# Designing a nanobody against an archaeal K Homology protein

The surface this nanobody covers on its target, a K Homology domain-containing protein from Archaea, centres on a helix bearing both nonpolar and charged side chains. Around it lie the loop leading into that helix and parts of several strands.

Target sequence: MRCLGGLQVEGSKSYVKIPGDRIGALVGPNGTVKAVIERKLSVDLNVNSEDGTVQITLPPMSEDPTVLFRAKEIVTAIGRGFAPEHAFRLLNDEEIVFEVVDLREIVGRSPSDLKRLKGRVIGKEGKTRRIVEELSEANISVYGHTISIIGYPDQAAIAREAVSMLIGGSLHGTVYRFLHKKRRELKKQRLQLWEPTYRS

Starting nanobody: QVQLVESGGGLVQAGGSLRLSCAASGSISSEYIMGWYRQAPGKQRELVAAITSGGALSYADSVKGRFTISRDNAKNTVYLQMNSLKPGDTAVYYCNLYQWVNERTVQYWGQGTQVTVSS

The predicted pose of the binder on its target:
Amino acid sequence: MRCLGGLQVEGSKSYVKIPGDRIGALVGPNGTVKAVIERKLSVDLNVNSEDGTVQITLPPMSEDPTVLFRAKEIVTAIGRGFAPEHAFRLLNDEEIVFEVVDLREIVGRSPSDLKRLKGRVIGKEGKTRRIVEELSEANISVYGHTISIIGYPDQAAIAREAVSMLIGGSLHGTVYRFLHKKRRELKKQRLQLWEPTYRS
Amino acid sequence: QVQLVESGGGLVQAGGSLRLSCAASGSISSEYIMGWYRQAPGKQRELVAAITSGGALSYADSVKGRFTISRDNAKNTVYLQMNSLKPGDTAVYYCNLYQWVNERTVQYWGQGTQVTVSS
Repeated sequence: MRCLGGLQVEGSKSYVKIPGDRIGALVGPNGTVKAVIERKLSVDLNVNSEDGTVQITLPPMSEDPTVLFRAKEIVTAIGRGFAPEHAFRLLNDEEIVFEVVDLREIVGRSPSDLKRLKGRVIGKEGKTRRIVEELSEANISVYGHTISIIGYPDQAAIAREAVSMLIGGSLHGTVYRFLHKKRRELKKQRLQLWEPTYRS
Repeated sequence: QVQLVESGGGLVQAGGSLRLSCAASGSISSEYIMGWYRQAPGKQRELVAAITSGGALSYADSVKGRFTISRDNAKNTVYLQMNSLKPGDTAVYYCNLYQWVNERTVQYWGQGTQVTVSS
């Protein structure tokens, strides 16, 4: 590493570890998922298939250094169980946010408590998760010890509140009424953005 | 949580130089990007220069060769040396910090410092 009078001649590296069974999703058929991320963000990904370590390298004179963190978010999202096409919302729109709820911070490492909380969010045959996703317009992944959310900030906030209510033991009916109310509010806000400006 | 304090702005004649400083205090992650954006009246905020915790640099095309970003890791401070200033560099300059915390990005802004370049 060297710095010559304010010149920086080395790039930034960062690391994300993902579960081994998620490496295939990150790389994709013939490496196509990895290649899309690398091309669109102008970063290098080096995936260690033995331990799931992903090294992300930003070139030294990058035009947009924030892509380093965007790449970390996308790799993390795939590692947290999102299909690549859902994680690619982060790639295609800078306003999309990624959030993670770590269930171990709530109930510790008890396998039965983790299973119970995950079960409340997924619901019978996945019904609850689908309802949360549909009404919030966010994507949700339940994987390992986490619940992760991808969406615009207002969508993600709605989904996170619904998840928080479910984890906290709220009746599913109460959660669904909250979600229906929020969907109406989102639709009203979008209509207001399209209304003509009137002169008085 | 994190506070950013800019200093070093002011009034300068075209062709002159200024040095901006931005000190970060609070809980600073080992993985961050610090730098400056600027906003002239009626214009959108634009990236001027940034440096990552790993040392990668970025400059707007309009400032390449005239501005140099550097940092003092011991003080969590970045500097912007602005040489050969032009009236078009007149703007409020904002310090910005992106950091990686708890598997997500968190962003902070300073309050801004005025740079005015007279012809």

All structures and outcomes here come from computation, and no affinity has been measured. Residues are numbered sequentially along each chain, without an antibody numbering scheme. Each mutant is compared with the parent sequence, meaning the best design at that point. CDR1, CDR2 and CDR3 are the binder's variable loops.

## The helix face and the neighbouring strands

What happens with tryptophan in place of the binder's Tyr98, in CDR3?

Prediction: The mutant comes out about level with the parent sequence, which is kept. Either aromatic side chain rests against Thr66 and Phe69 on the target helix. The larger ring finds no new partner, which may be why it adds nothing.

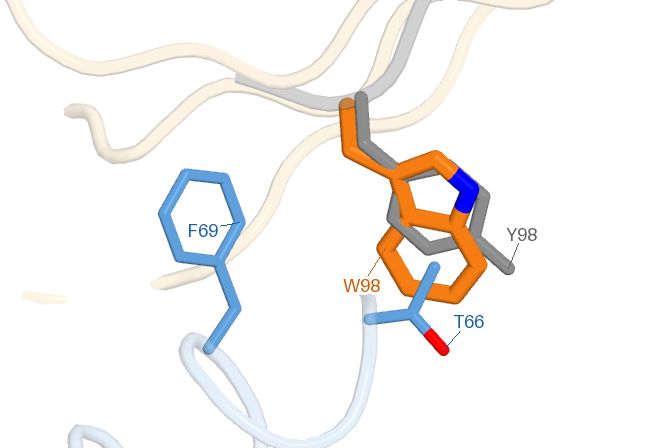
Tryptophan (new side chain, orange) in place of Tyr98 (old side chain, gray), with target Thr66 and Phe69 in blue. Each close-up shows one of several predicted models, with close polar atoms joined by dashes; the text follows the consensus of the predictions, so the two can differ.

How does valine in place of the binder's Thr52, in CDR2, fare?

Prediction: This mutant is more likely to bind, by the model, and becomes the parent sequence. Threonine makes a hydrogen bond to target Ser12. Valine, similar in shape but lacking the hydroxyl, sits against that serine instead, while the backbones of binder Gly55 and Ala56 gain hydrogen bonds to it. The loop seems to settle so that its main chain supplies the polar contacts.

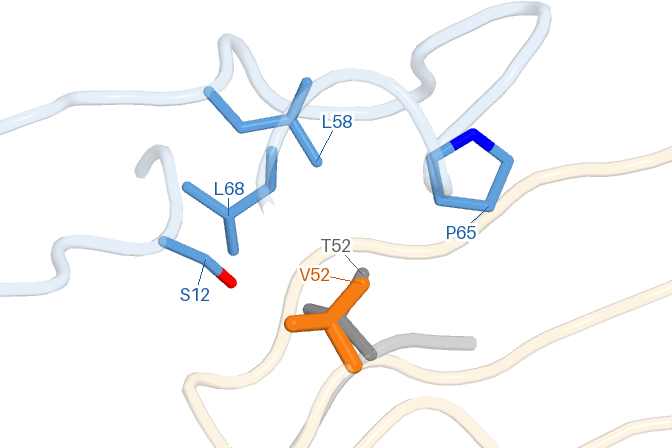
Valine in place of Thr52, with target Ser12, Leu58, Pro65 and Leu68.

What about serine in place of the binder's Gly55, further along CDR2?

Prediction: The design falls behind, and glycine stays. The glycine's backbone hydrogen bond to target Ser12 gives way to a glancing contact with target Glu10. Binder Ala56 also loses its bond to Ser12, and binder Leu57 and Tyr59 leave target Met61, although binder Thr105 gains contact with target Phe69. Glycine allows backbone angles that other residues resist, and this turn may depend on them.

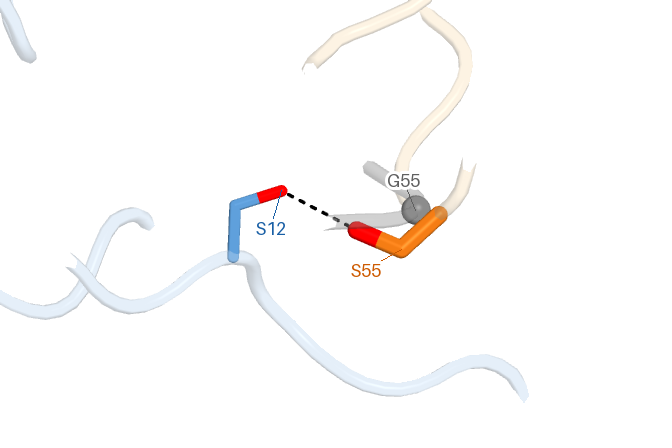
Serine in place of Gly55, beside target Ser12.

What follows from proline in place of the binder's Ile33, in CDR1?

Prediction: By the model, binding is far less likely, so the change is dropped. Isoleucine lies against Pro65, Thr66 and Phe69 of the target helix. The mutant cannot be placed reliably on the target, leaving its contacts unknown. Proline plausibly both removes nonpolar bulk and distorts the backbone.

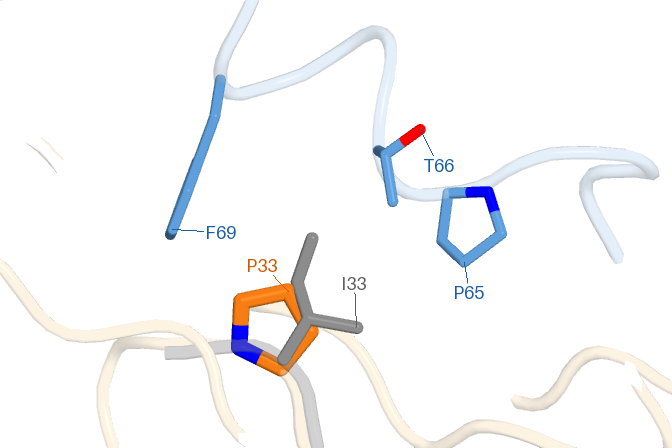
Proline in place of Ile33, laid onto the parent's pose, with target Pro65, Thr66 and Phe69.

What does lysine in place of the binder's Glu31, also in CDR1, do?

Prediction: It puts the design far behind, and the parent sequence stands. Glutamate forms a hydrogen bond with target Ser14 and a salt bridge with target Lys72. No dependable arrangement emerges for the mutant, but a likely cause is that reversing the charge turns attraction to Lys72 into repulsion.

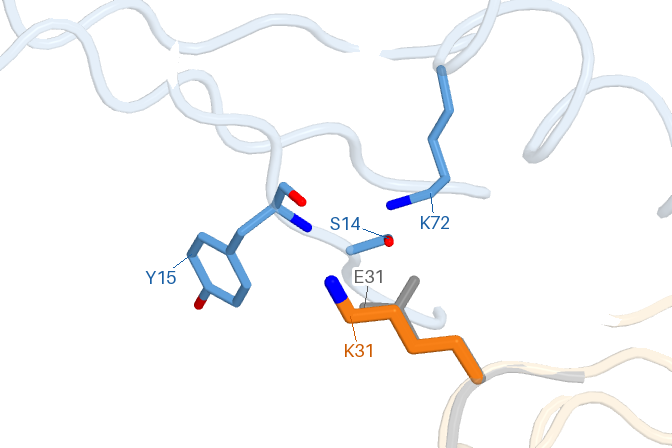
Lysine in place of Glu31, laid onto the parent's pose, with target Ser14, Tyr15 and Lys72.

## The loop before the helix, and the helix's flanks

How does the binder respond to methionine in place of Ser58, in CDR2?

Prediction: The model makes it less likely to bind, and serine is retained. Serine hydrogen-bonds to the backbone of target Ser62 and touches target Pro65. Methionine spreads across target Ser62, Glu63 and Pro65 without that bond. Binder Gly55 and Ala56 lose their bonds to target Ser12, and binder Leu57 parts from target Met61, suggesting that the long side chain displaces CDR2.

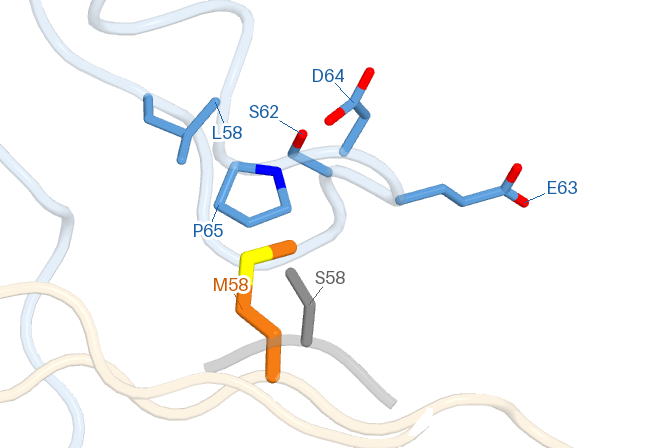
Methionine in place of Ser58, with target Leu58 and Ser62 through Pro65.

What is the effect of aspartate in place of the binder's Glu31?

Prediction: The two designs are about equally likely to bind, by the model, and glutamate stays. The shorter acid preserves both the hydrogen bond to target Ser14 and the salt bridge to target Lys72. Elsewhere, binder Trp100 gains contact with target Thr76 and binder Thr105 with target Phe69, while CDR2 loses its Gly55 bond to target Ser12 and contact with target Met61. Taken with the lysine mutant, this suggests that charge matters more than length here.

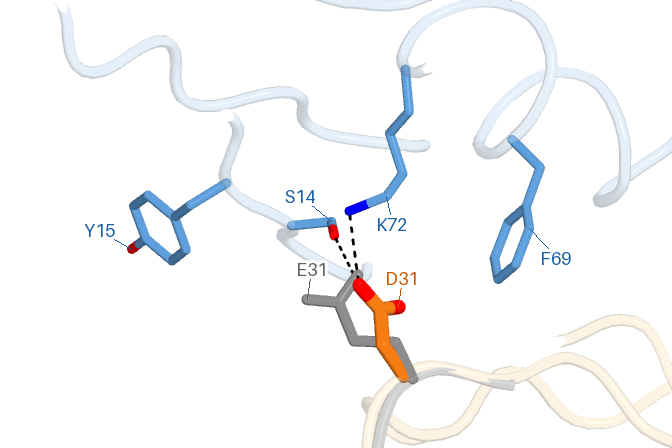
Aspartate in place of Glu31, with target Ser14, Tyr15, Phe69 and Lys72.

Where does asparagine in place of the binder's Gln99, in CDR3, leave the design?

Prediction: It finishes roughly even, and the change is not carried forward. Both amides only graze target Phe69, so shortening the side chain probably disturbs little. Binder Ser58 gains a hydrogen bond to the backbone of target Glu63, without evident benefit.

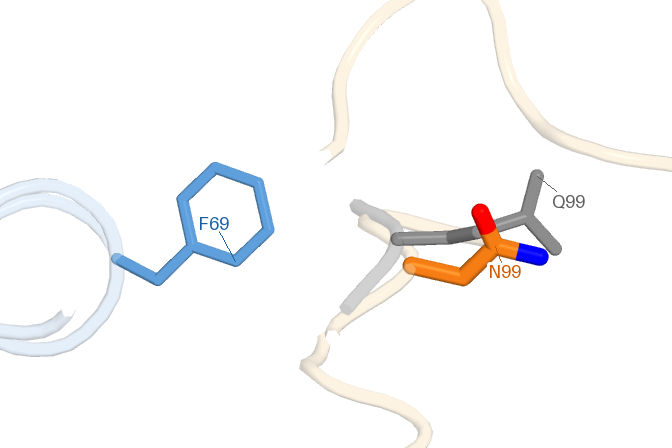
Asparagine in place of Gln99, near target Phe69.

## The CDR2 turn and the CDR1 contact with the helix

What happens with leucine in place of the binder's Gly55?

Prediction: This mutant comes out behind and is set aside. Leucine loses the backbone bond to target Ser12 and finds no lasting partner. Binder Val52 and Thr105 gain contacts on the target helix, but binder Leu57 and Tyr59 leave target Met61, and binder Asp61 approaches the similarly charged target Glu63. Since both polar serine and nonpolar leucine fall behind here, glycine's backbone freedom is probably what counts.

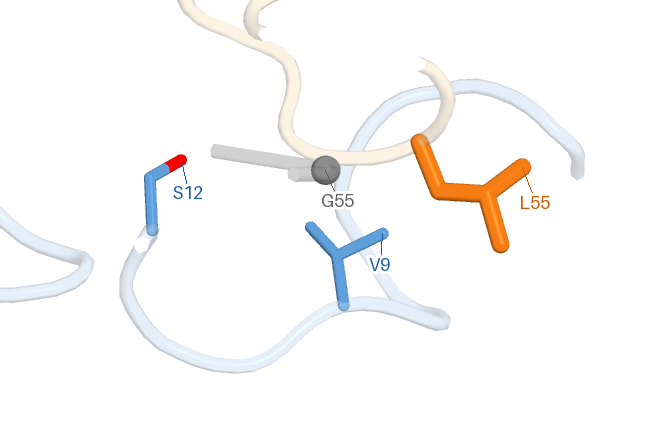
Leucine in place of Gly55, with target Val9 and Ser12.

And asparagine in place of the binder's adjacent Gly54?

Prediction: Binding becomes less likely in the model, so this glycine also remains. Glycine brushes target Gln8 and Ser12, and asparagine is just as lightly engaged with target Ser12 and Lys13. However, binder Val52, Gly55 and Ala56 all lose their hold on Ser12, and binder Asp61 nears target Glu63. The cost appears to come from reshaping the turn.

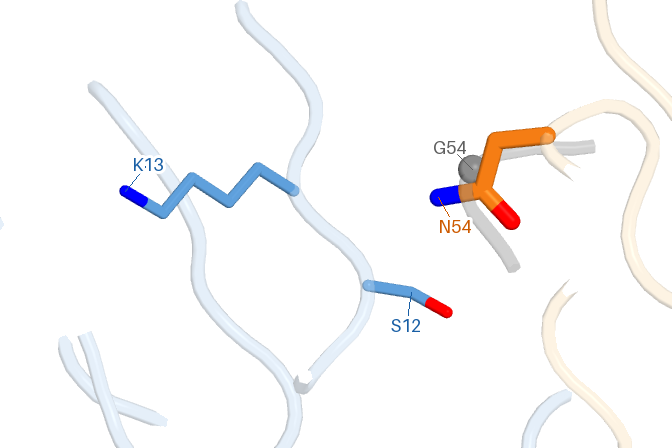
Asparagine in place of Gly54, with target Ser12 and Lys13.

How does the binder fare with threonine in place of Ile33 together with lysine in place of Gly54?

Prediction: The pair lands far behind, and neither change is kept. In the parent, Ile33 covers target Pro65, Thr66 and Phe69, while Gly54 skims target Gln8 and Ser12. The mutant has no trustworthy placement to compare. A smaller, more polar residue on the helix and a long side chain in the turn could each do harm, and their effects cannot be separated.

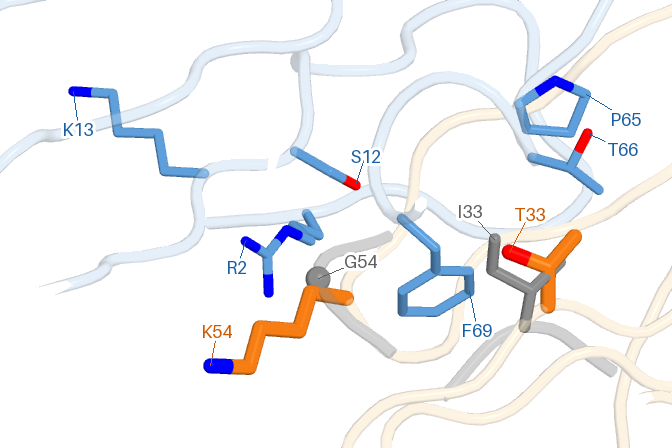
Threonine in place of Ile33 and lysine in place of Gly54, with target Arg2, Ser12, Lys13, Pro65, Thr66 and Phe69.

## The start of the helix and its surroundings

What comes of leucine in place of the binder's Tyr98?

Prediction: The mutant comes out ahead and takes over as the parent sequence. Leucine meets the same target residues as tyrosine, Thr66 and Phe69, and binder Ser58 adds a hydrogen bond to the backbone of target Glu63. That bond also appears in the Asn99 mutant without helping, so the contacts alone do not explain the gain. A compact nonpolar side chain may simply fit better than either aromatic one.

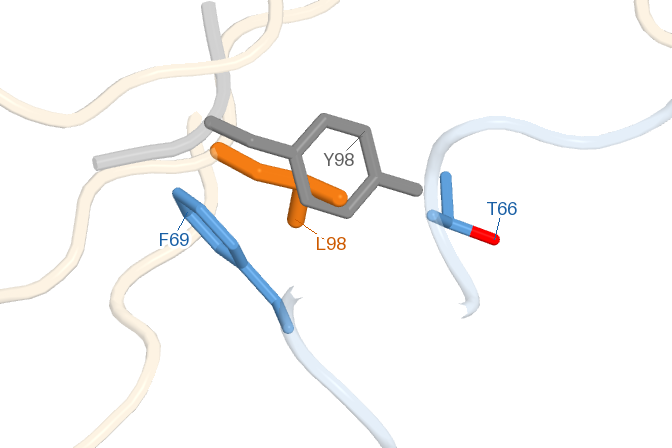
Leucine in place of Tyr98, with target Thr66 and Phe69.

What if the binder carries tyrosine in place of Ala56, in CDR2, and methionine in place of Arg104, in CDR3?

Prediction: Together they make binding more likely, by the model, and both enter the parent sequence. Alanine offers a backbone bond to target Ser12. Tyrosine lies against target Gly11, Ser12, Leu58, Pro59, Pro60 and Pro65, and hydrogen-bonds to the target backbone at Pro59, Met61 and Ser62. Arginine scarcely reaches target Phe98, whereas methionine settles against target Glu99 and Val100.

Nearby, binder Ala50 gains contact with target Pro65 and binder Asp61 nears target Glu63, while binder Val52 leaves target Ser12 and binder Tyr59 leaves target Met61. Both new side chains touch more of the target, which may explain the gain, but neither can take the credit alone.

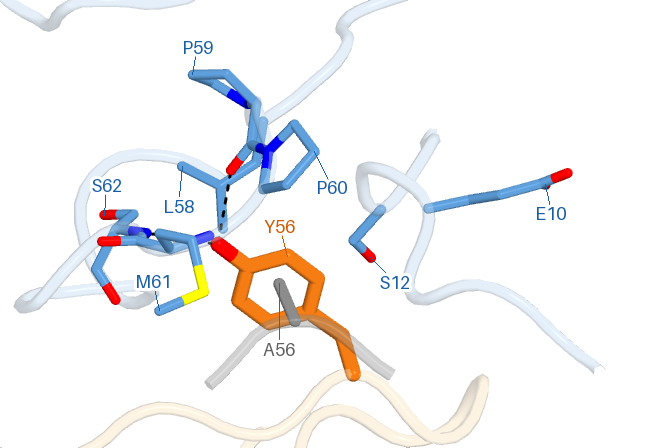
Tyrosine in place of Ala56, with target Glu10, Ser12 and Leu58 through Ser62.

How does leucine in place of the binder's new Tyr56 compare?

Prediction: There is little to choose between them, and tyrosine stays. Leucine still touches target Ser12, Leu58 and Pro60 but makes none of tyrosine's hydrogen bonds. Binder Ala50 loses target Pro65, and binder Thr105 gains target Phe69. Those hydrogen bonds therefore seem dispensable, at least when a nonpolar side chain occupies the site.

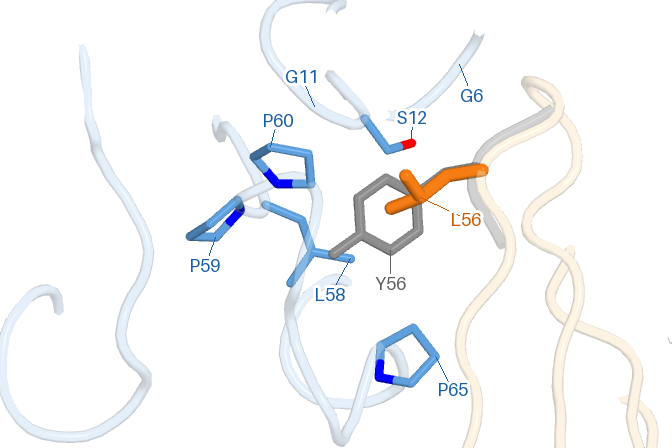
Leucine in place of Tyr56, with target residues including Gly11, Ser12, Leu58, Pro59, Pro60 and Pro65.

What happens in the binder's CDR3 with aspartate in place of Leu98 and aspartate in place of Asn102?

Prediction: The model finds this mutant far less likely to bind, and both changes are discarded. Binder Asp98 still touches target Phe69 but loses target Thr66. Binder Asn102 has no consistent partner, whereas Asp102 sits near the negative charge of target Glu105. Burying a charge against a nonpolar ring and bringing two acids together are both plausible costs, with their shares unknown.

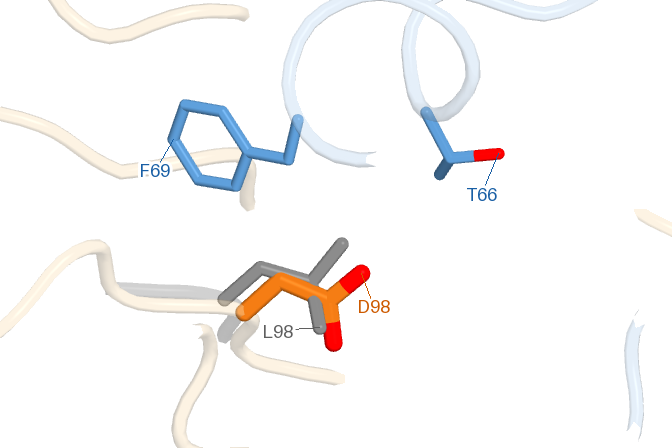
Aspartate in place of Leu98, with target Thr66 and Phe69.

What does threonine in place of the binder's Ser58 do?

Prediction: The design stays about level, and the parent sequence is unchanged. Threonine touches target Glu63 and Pro65 but gives up serine's hydrogen bonds to the backbone of target Ser62 and Glu63. Binder Ala50, Val52 and Tyr56 also lose contact with Pro65. Since those bonds can go at little cost, methionine's earlier setback more likely reflects its size.

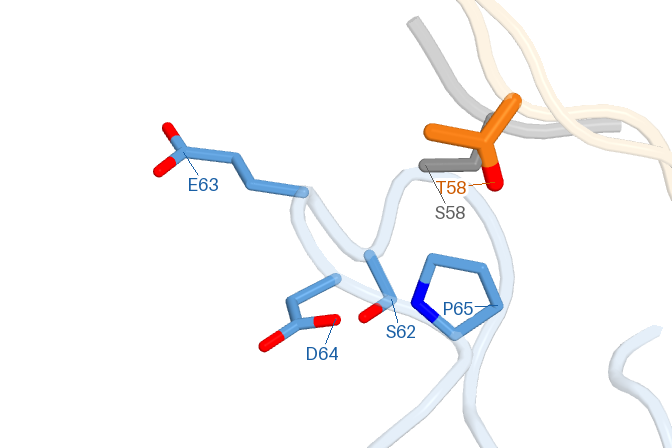
Threonine in place of Ser58, with target Ser62, Glu63, Asp64 and Pro65.

## The whole interface

The best design carries valine in place of Thr52, tyrosine in place of Ala56, leucine in place of Tyr98 and methionine in place of Arg104. It comes out far ahead of the starting nanobody in the prediction, and its interface is modelled with confidence.

Final nanobody: QVQLVESGGGLVQAGGSLRLSCAASGSISSEYIMGWYRQAPGKQRELVAAIVSGGYLSYADSVKGRFTISRDNAKNTVYLQMNSLKPGDTAVYYCNLLQWVNEMTVQYWGQGTQVTVSS

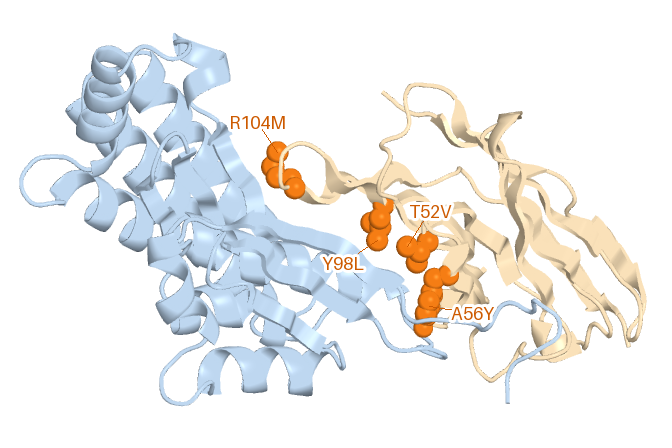
The final complex, with the target in pale blue, the binder in pale orange and the side chains that differ from the start as orange spheres.

The predictions favor a binder that covers the target helix around Pro65, Thr66 and Phe69 with nonpolar side chains, here Ile33, Leu98 and Trp100. They also favor an acid at binder position 31, either glutamate or aspartate, facing target Lys72 and Ser14. Binder Glu103 pairs with target Arg80 and binder Thr105 with target Glu73, although these positions, like Trp100, go untested.

In the binder's CDR2, the predictions favor valine at 52, glycines at 54 and 55, and a small residue such as serine or threonine at 58. Tyrosine or leucine at 56 does well in combination with methionine at 104 in CDR3.

The changes to avoid in the binder, by the model, are a positive charge at 31, proline at 33, side chains added to the glycine turn and a long side chain at 58. The same goes for threonine at 33 combined with lysine at 54, and for aspartates at 98 and 102 together.